Side-chain swaps in a minibinder against S-adenosyl-L-homocysteine hydrolase

The target was S-adenosyl-L-homocysteine hydrolase from Erythrobacteraceae, possibly a single domain of it.

Target sequence: MVMATALGAATMTAPAQANAGSTTGFDQAHSLRSLDIMLMVTSLRCRSGPHDFRSDYNNFSAVQSAHLNAAGRTLRRSFAASYGETNPARALDRMGVKIANSYGDGHPWLNCAQLQQAARELSQSPDVDHLANKARYLLSARRPLEQPAVPRQIAQSQPVQIAYNMTADWEQRP

Starting binder: MTFAEELRERFPDNPLLLILAGFIAEASSGEEARDLGRFVRARILAMGVDDADEYADALDRMVERYARELDREERR

Predicted starting complex, target first:
């Protein structure tokens, strides 16, 4: 097997190889997959309020599909290269479930209007590196360079059911 | 028995799909259930896996049955 990152990047921009030895492509692909799932799930959670951004998410998914699909292929390839992993597709699904559960009741520091705007801006990202940088920012457990305002949603580590919750408390108040 | 339980029985090997489709169980009307179904169907097809059409067709049938149940409850 050749170095996994060189062949996996053939359809992407030519990345700087100075420090990319093995896992740089995985980290970027992981961020893009996580971003996709986070926006997908939060758009569903936000559907009840004035900032239902499912259409903005659909546009993001369509416009950035090449990068999102390439991220999926990179992750499957990385899981397949892990000795002992017998089902790379299932490993990818397990990762997706973890992300979906983390965001099923909402984003820890972005509200629906901010997520809607983020989806619109991400549709305009000019290349995969810009997209990945935004992904890492949006996927932070708390707002970077700012104080956490309230307790983080770490207490929402309910397993599979968290995504079934209707739960935004603001839905109960007009 | 419940729509969510039926999803678990139908899609035991696809837990991400199960999570996405579980939002449909939160629908308050048949129209909302169908709207959510269309969104989740689009996500299934965008995944590009070999079984996507089977999953999408199964979801369509389940959603329509559930939506008709909600429609009946609204007419009571």
């Amino acid at each position: 097997m050749v170095m996994a990152t060189a062949l996996g990047a053939a359809t992407m921009t030519a990345p700087a190889q100075a420090n990319a030895g093995s896992t740089t492509g995985f980290d970027q692909a992981h961020s893009l997959r996580s971003l996709d799932i986070m926006l997908m799930v939060t758009s569903l959670r936000c559907r009840s309020g004035p900032h239902d951004f499912r259409s903005d998410y659909n546009n993001f998914s369509a416009v950035q599909s090449a990068h999102l699909n390439a991220a999926g292929r990179t992750l499957r390839r990385s899981f397949a290269a892990s000795y002992g992993e017998t089902n790379p597709a299932r490993a990818l699904d397990r990762m997706g479930v973890k992300i979906a559960n983390s965001y099923g009741d909402g984003h820890p520091w972005l509200n629906c209007a901010q997520l809607q705007q983020a989806a619109r801006e991400l549709s305009q990202s000019p290349d995969v590196d810009h997209l990945a940088n935004k992904a890492r920012y949006l996927l932070s457990a708390r707002r970077p360079l700012e104080q956490p305002a309230v307790p983080r949603q770490i207490a929402q580590s309910q397993p599979v059911q968290i995504a079934y919750n209707m739960t935004a408390d603001w839905e109960q108040r007009p | 028995m419940t729509f969510a339980e039926e999803l678990r029985e139908r899609f035991p090997d696809n837990p991400l799909l199960l999570i996405l489709a579980g939002f449909i169980a939160e629908a308050s009307s048949g129209e909302e259930a169908r709207d959510l179904g269309r969104f989740v169907r689009a996500r299934i097809l965008a995944m590009g896996v070999d079984d996507a059409d089977e999953y999408a067709d199964a979801l369509d049938r389940m959603v329509e049955r559930y939506a008709r149940e909600l429609d009946r409850e609204e007419r009571r």

All structures, and all verdicts on whether binding rose, fell or held, were computed rather than measured.

The first trial combined F23→V in the binder's second helix with E32→K in its third, for a large predicted loss. F23 had rested against target V41, L44 and R45, whereas valine only grazed L44 and R47. Lysine gave up E32's salt bridge to target R47. Either the lost bulk or the reversed charge could have been responsible.

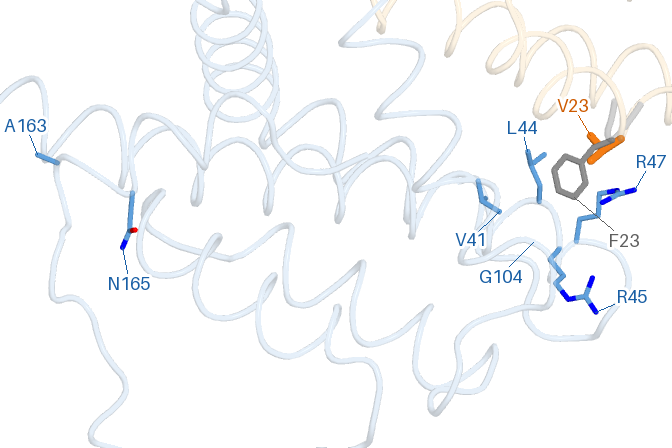
F23→V near target V41, L44, R45 and R47, with the old side chain gray, the new one orange and target residues blue. In every panel, a dashed line is a polar contact in that particular model; some don't hold up in repeat predictions, and the text doesn't count them.

R43→Q, in the third helix, brought a predicted gain and became the best design so far. Arginine had lain against target M40 and Y57 and hydrogen-bonded to N58 and S61; glutamine kept only the bond to N58. The binder shifted, losing contact with target R90 and G96 but reaching M166 and R173. The gain may have come from this repositioning, since the local contacts did not explain it.

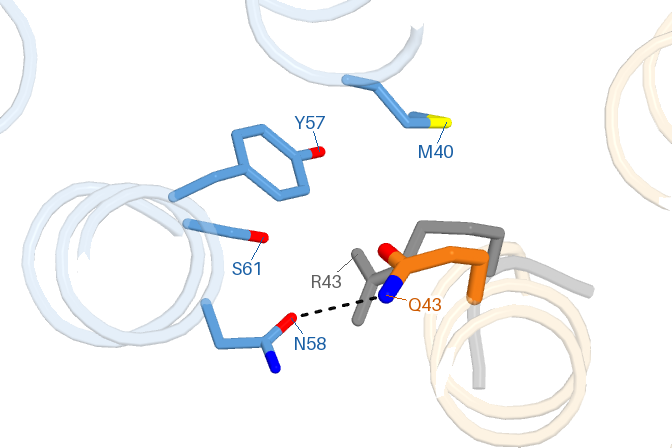
R43→Q beside target M40, Y57, N58 and S61.

Swapping I19→V, F23→N and E26→K together in the second helix produced a large predicted loss. Valine retained target V97 but not A100 or T167, asparagine retained L44 but not R45, and lysine abandoned the salt bridges to R45 and R47. The pose moved as well, and no single swap could be blamed.

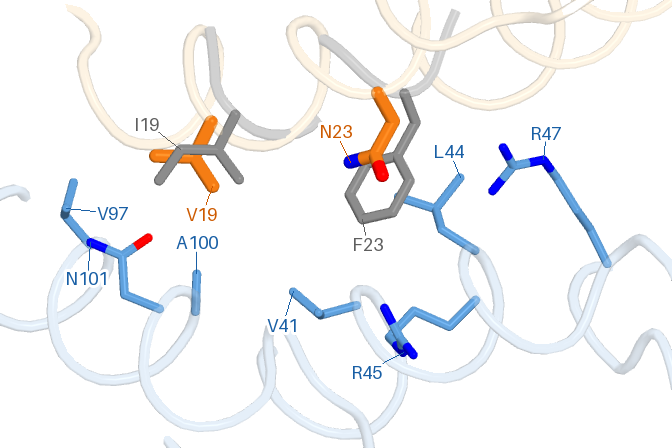
I19→V and F23→N among target L44, R45, V97 and A100.

A large predicted loss followed L20→Q, L36→N and F39→P, for which no reliable pose emerged. The original residues had covered target M40, R47 and the patch around Y57. All were hydrophobic, and the proline may also have distorted the third helix.

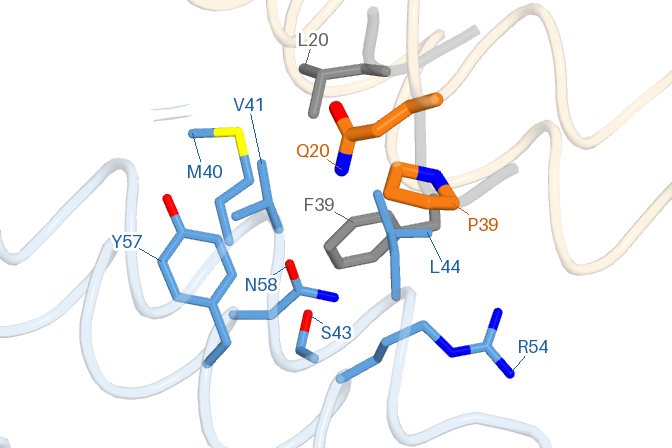
F39→P and L20→Q near target M40, L44 and Y57, with the variant laid onto the earlier pose.

The next trial made F23→M alone, and the predicted loss was large. The binder could not be placed with confidence, so methionine's contacts were unknown. Hydrophobicity alone apparently could not replace a flat, rigid ring against target L44 and R45.

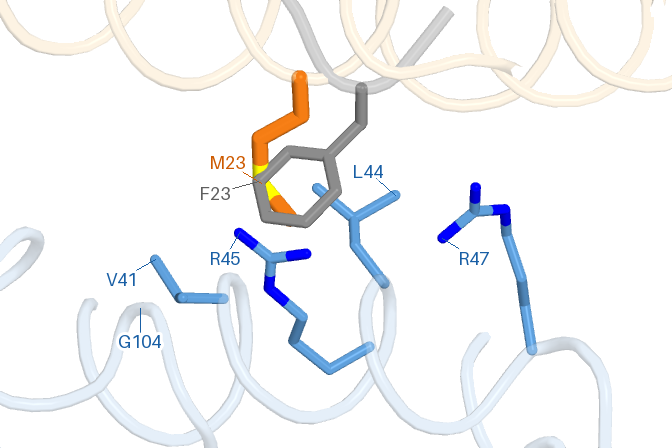
F23→M near target V41, L44 and R45.

With F39→Q came a predicted loss. This third-helix ring had spanned target M40, L44, R54, Y57 and N58. Glutamine touched R54 and hydrogen-bonded to N58, in a shifted pose, but the polar bond seemed a poor exchange for broad nonpolar coverage.

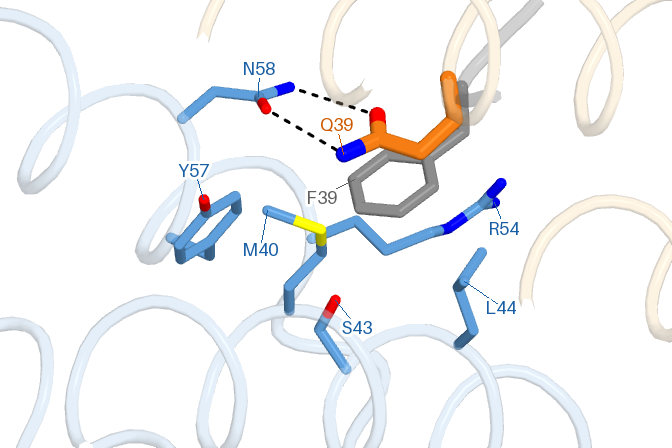
F39→Q amid target M40, L44, R54, Y57 and N58.

N14→R, in the loop before the second helix, and Y66→F, in the fourth helix, gave a predicted gain, and both were carried forward. Neither position had been in steady contact, and afterwards only the arginine brushed target D93. Nearby, binder L16 settled against target G96 and V97 and made a backbone hydrogen bond to D93, while the M166 and R173 contacts disappeared. Better seating of L16 may have helped, though neither swap was tested alone.

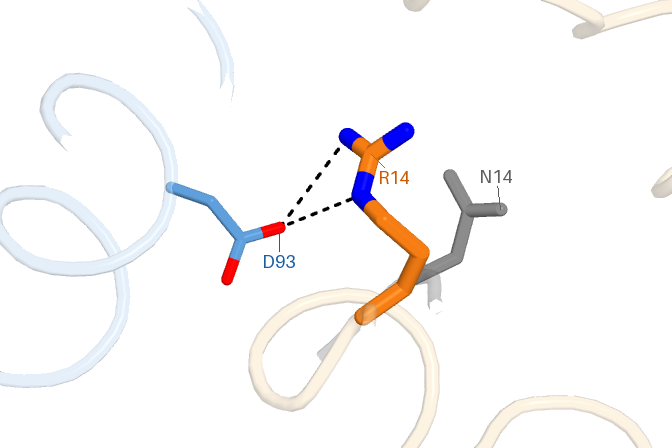
N14→R beside target D93.

A further trial joined A4→E in the first helix to the loop swaps P12→R and R14→I, yielding a predicted gain that made it the best design so far. Positions 4 and 12 still had no steady partner, and isoleucine skimmed target D93 as arginine had, so a positive charge there seemed unnecessary. Binder M47 picked up target M40, while binder P15 left D93 and V97. These contacts offered no clear explanation.

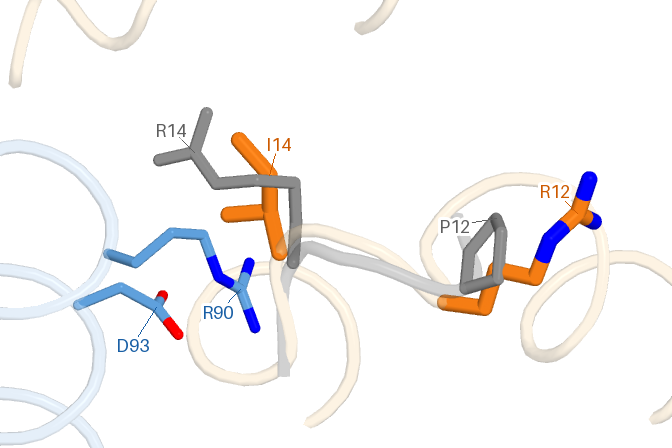
R14→I and P12→R near target R90 and D93.

Pairing L36→F with D50→Q led to a large predicted loss. In the third helix, phenylalanine added target R54 to leucine's contact with R47. In the following loop, glutamine forfeited the salt bridge to target R76, and binder M47 also came away from M40. This trial could not separate the two swaps.

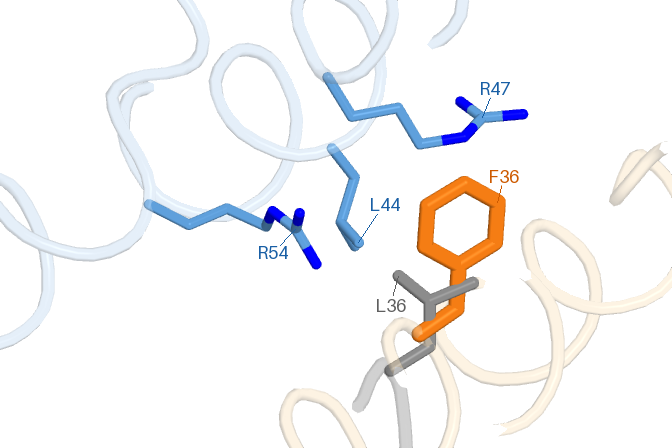
L36→F near target L44, R47 and R54.

On its own, L20→Q caused a large predicted loss. Glutamine still met target M40, as leucine had, and also reached L44, but the pose shifted and binder L16 lost its hydrogen bond to target D93. Burying a polar amide against these nonpolar side chains was probably costly.

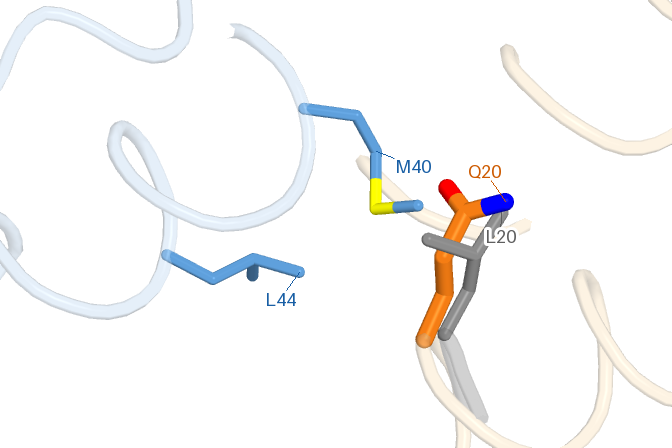
L20→Q beside target M40 and L44, with the old binder laid onto the new pose.

M47→A, in the third helix, registered a predicted loss. Methionine had reached target M40, whereas alanine held no steady contact, and the salt bridge from binder D50 to target R76 vanished too. The longer side chain seemed to secure this end of the interface.

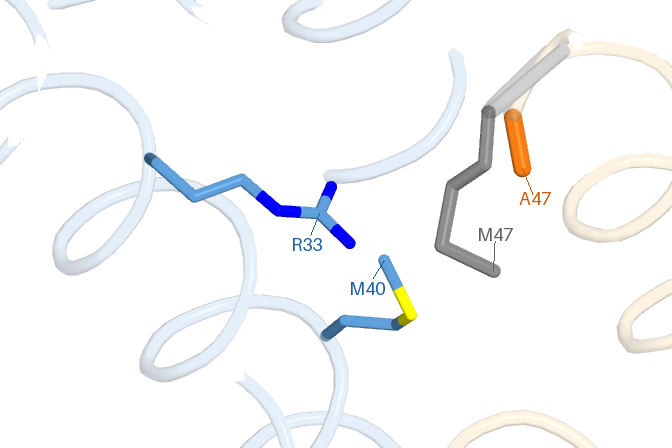
M47→A near target R33 and M40.

For D13→T, L20→N and Q43→T together, the prediction was a large loss. Loop position 13 traded a faint contact with target R90 for one with D93, and T43 lacked glutamine's hydrogen bond to N58. Asparagine again set a polar group against target M40, consistent with the L20→Q result, although its share was uncertain.

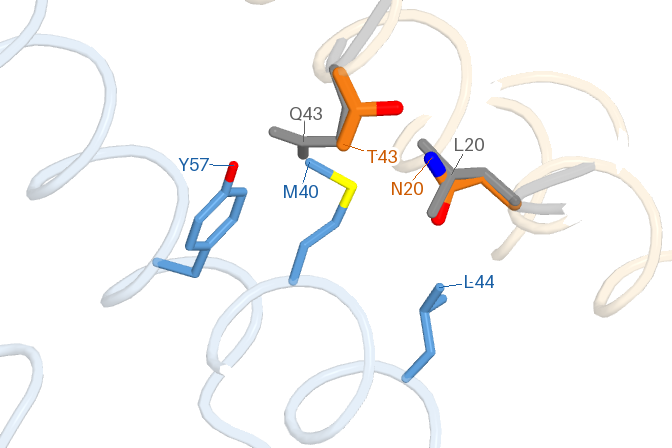
L20→N and Q43→T near target M40, L44 and Y57, with the old binder laid onto the new pose.

The combination of F23→M, F39→L and M47→Q also showed a large predicted loss. M23 exchanged target R45 for M40, L39 kept Y57 and N58 but released L44 and R54, and Q47 left M40 for L92 and a hydrogen bond to R33. In the altered pose binder Q43 found new hydrogen bonds, which apparently could not offset the removal of both aromatic rings.

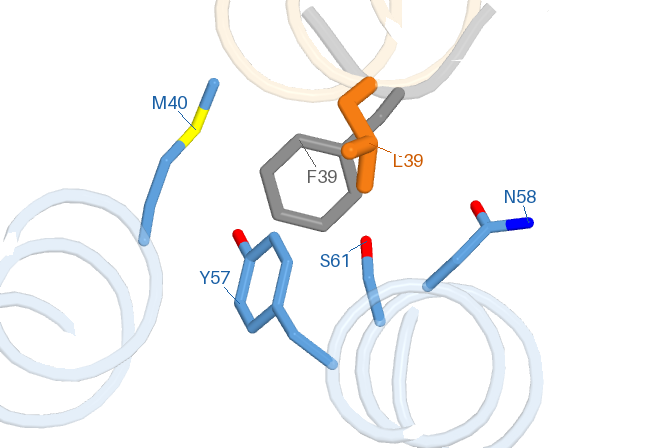
F39→L near target M40, Y57 and N58, with the old binder laid onto the new pose.

When L36→F was tried singly, a large predicted loss resulted. The ring touched target R47 and R54, but the salt bridge from binder E32 to R47 broke, perhaps because the extra bulk crowded that arginine. This swap could therefore have sufficed for the earlier loss alongside D50→Q.

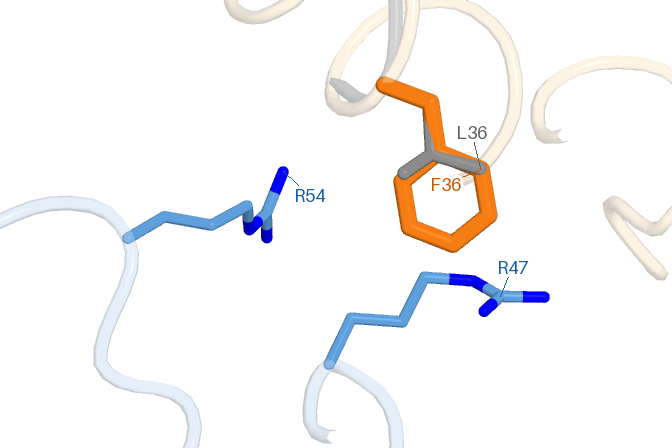
L36→F beside target R47 and R54, with the old binder laid onto the new pose.

I14→S, I24→V and Q43→R left predicted binding essentially unchanged and were not retained. Serine hydrogen-bonded to target D93, second-helix position 24 remained without a steady partner, and arginine recovered its contacts with target Y57 and S61. The added bonds brought no net benefit, and glutamine's earlier advantage may have depended on its surroundings.

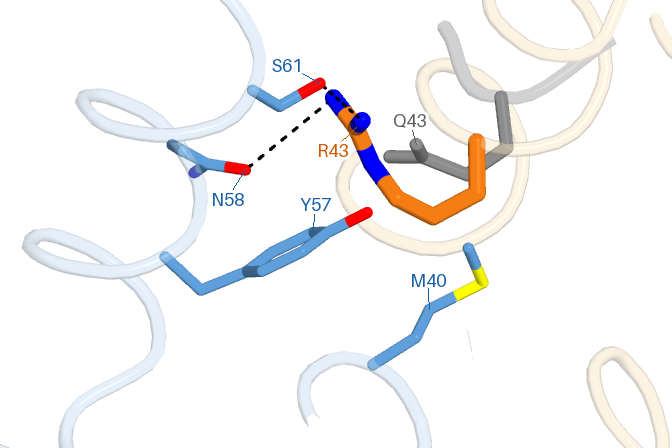
Q43→R beside target M40, Y57, N58 and S61.

A trial of F23→A, D35→Y and E73→R ended in a large predicted loss. Alanine kept target L44 but not R45, and tyrosine in the third helix leaned on target R54 where aspartate had formed a salt bridge. Position 73, in the fourth helix, had no steady contact either way. The result matched the other replacements of F23, though the lost charge pair may have contributed.

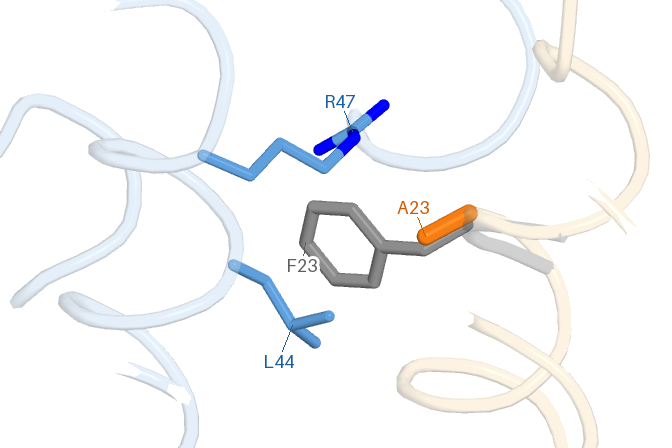
F23→A near target L44 and R47, with the old binder laid onto the new pose.

L36→M made no appreciable difference to predicted binding, and leucine stayed. Methionine lay against target R47 just as leucine had, suggesting that this site accepted a flexible aliphatic chain more readily than a ring.

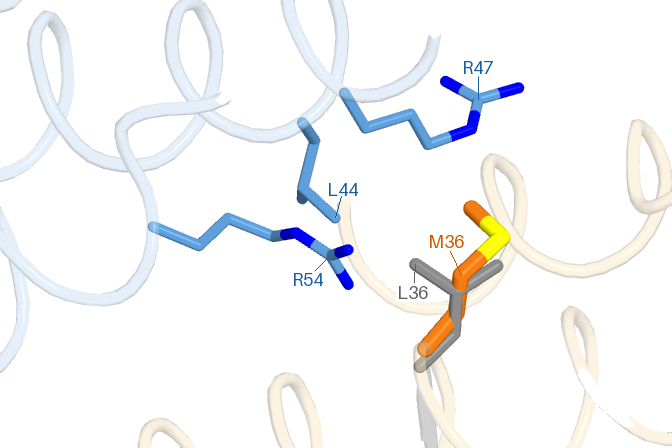
L36→M near target L44, R47 and R54.

The best design overall thus came from the eighth trial and carried A4→E, P12→R, N14→I, R43→Q and Y66→F. It showed a large predicted gain over the start, with a confidently modelled interface.

Final binder: MTFEEELRERFRDIPLLLILAGFIAEASSGEEARDLGRFVRAQILAMGVDDADEYADALDRMVERFARELDREERR

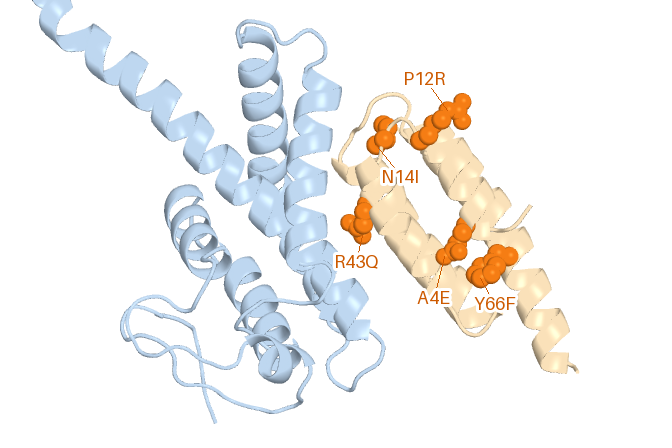
The final complex, with the target pale blue, the binder pale orange and side chains that differ from the start as orange spheres.

Against this target, the predictions favored a nonpolar center on the binder's second and third helices: F23 against target L44 and R45, F39 across L44, R54, Y57 and N58, and L20 and M47 against M40. Binder position 36 suited leucine or methionine beside target R47, and position 43 suited glutamine, or in one combination arginine, bonded to N58. Binder L16 and I19 covered the surface around target V97, while acidic residues paired with target arginines, E26 and E32 with R47, D35 with R54 and D50 with R76, although none of these residues was swapped alone. The predictions argued against replacing either phenylalanine, making position 20 polar, cutting position 47 back to alanine or placing a ring at 36. The favorable swaps lay mostly at or beyond the edge of the interface and left its nonpolar residues intact.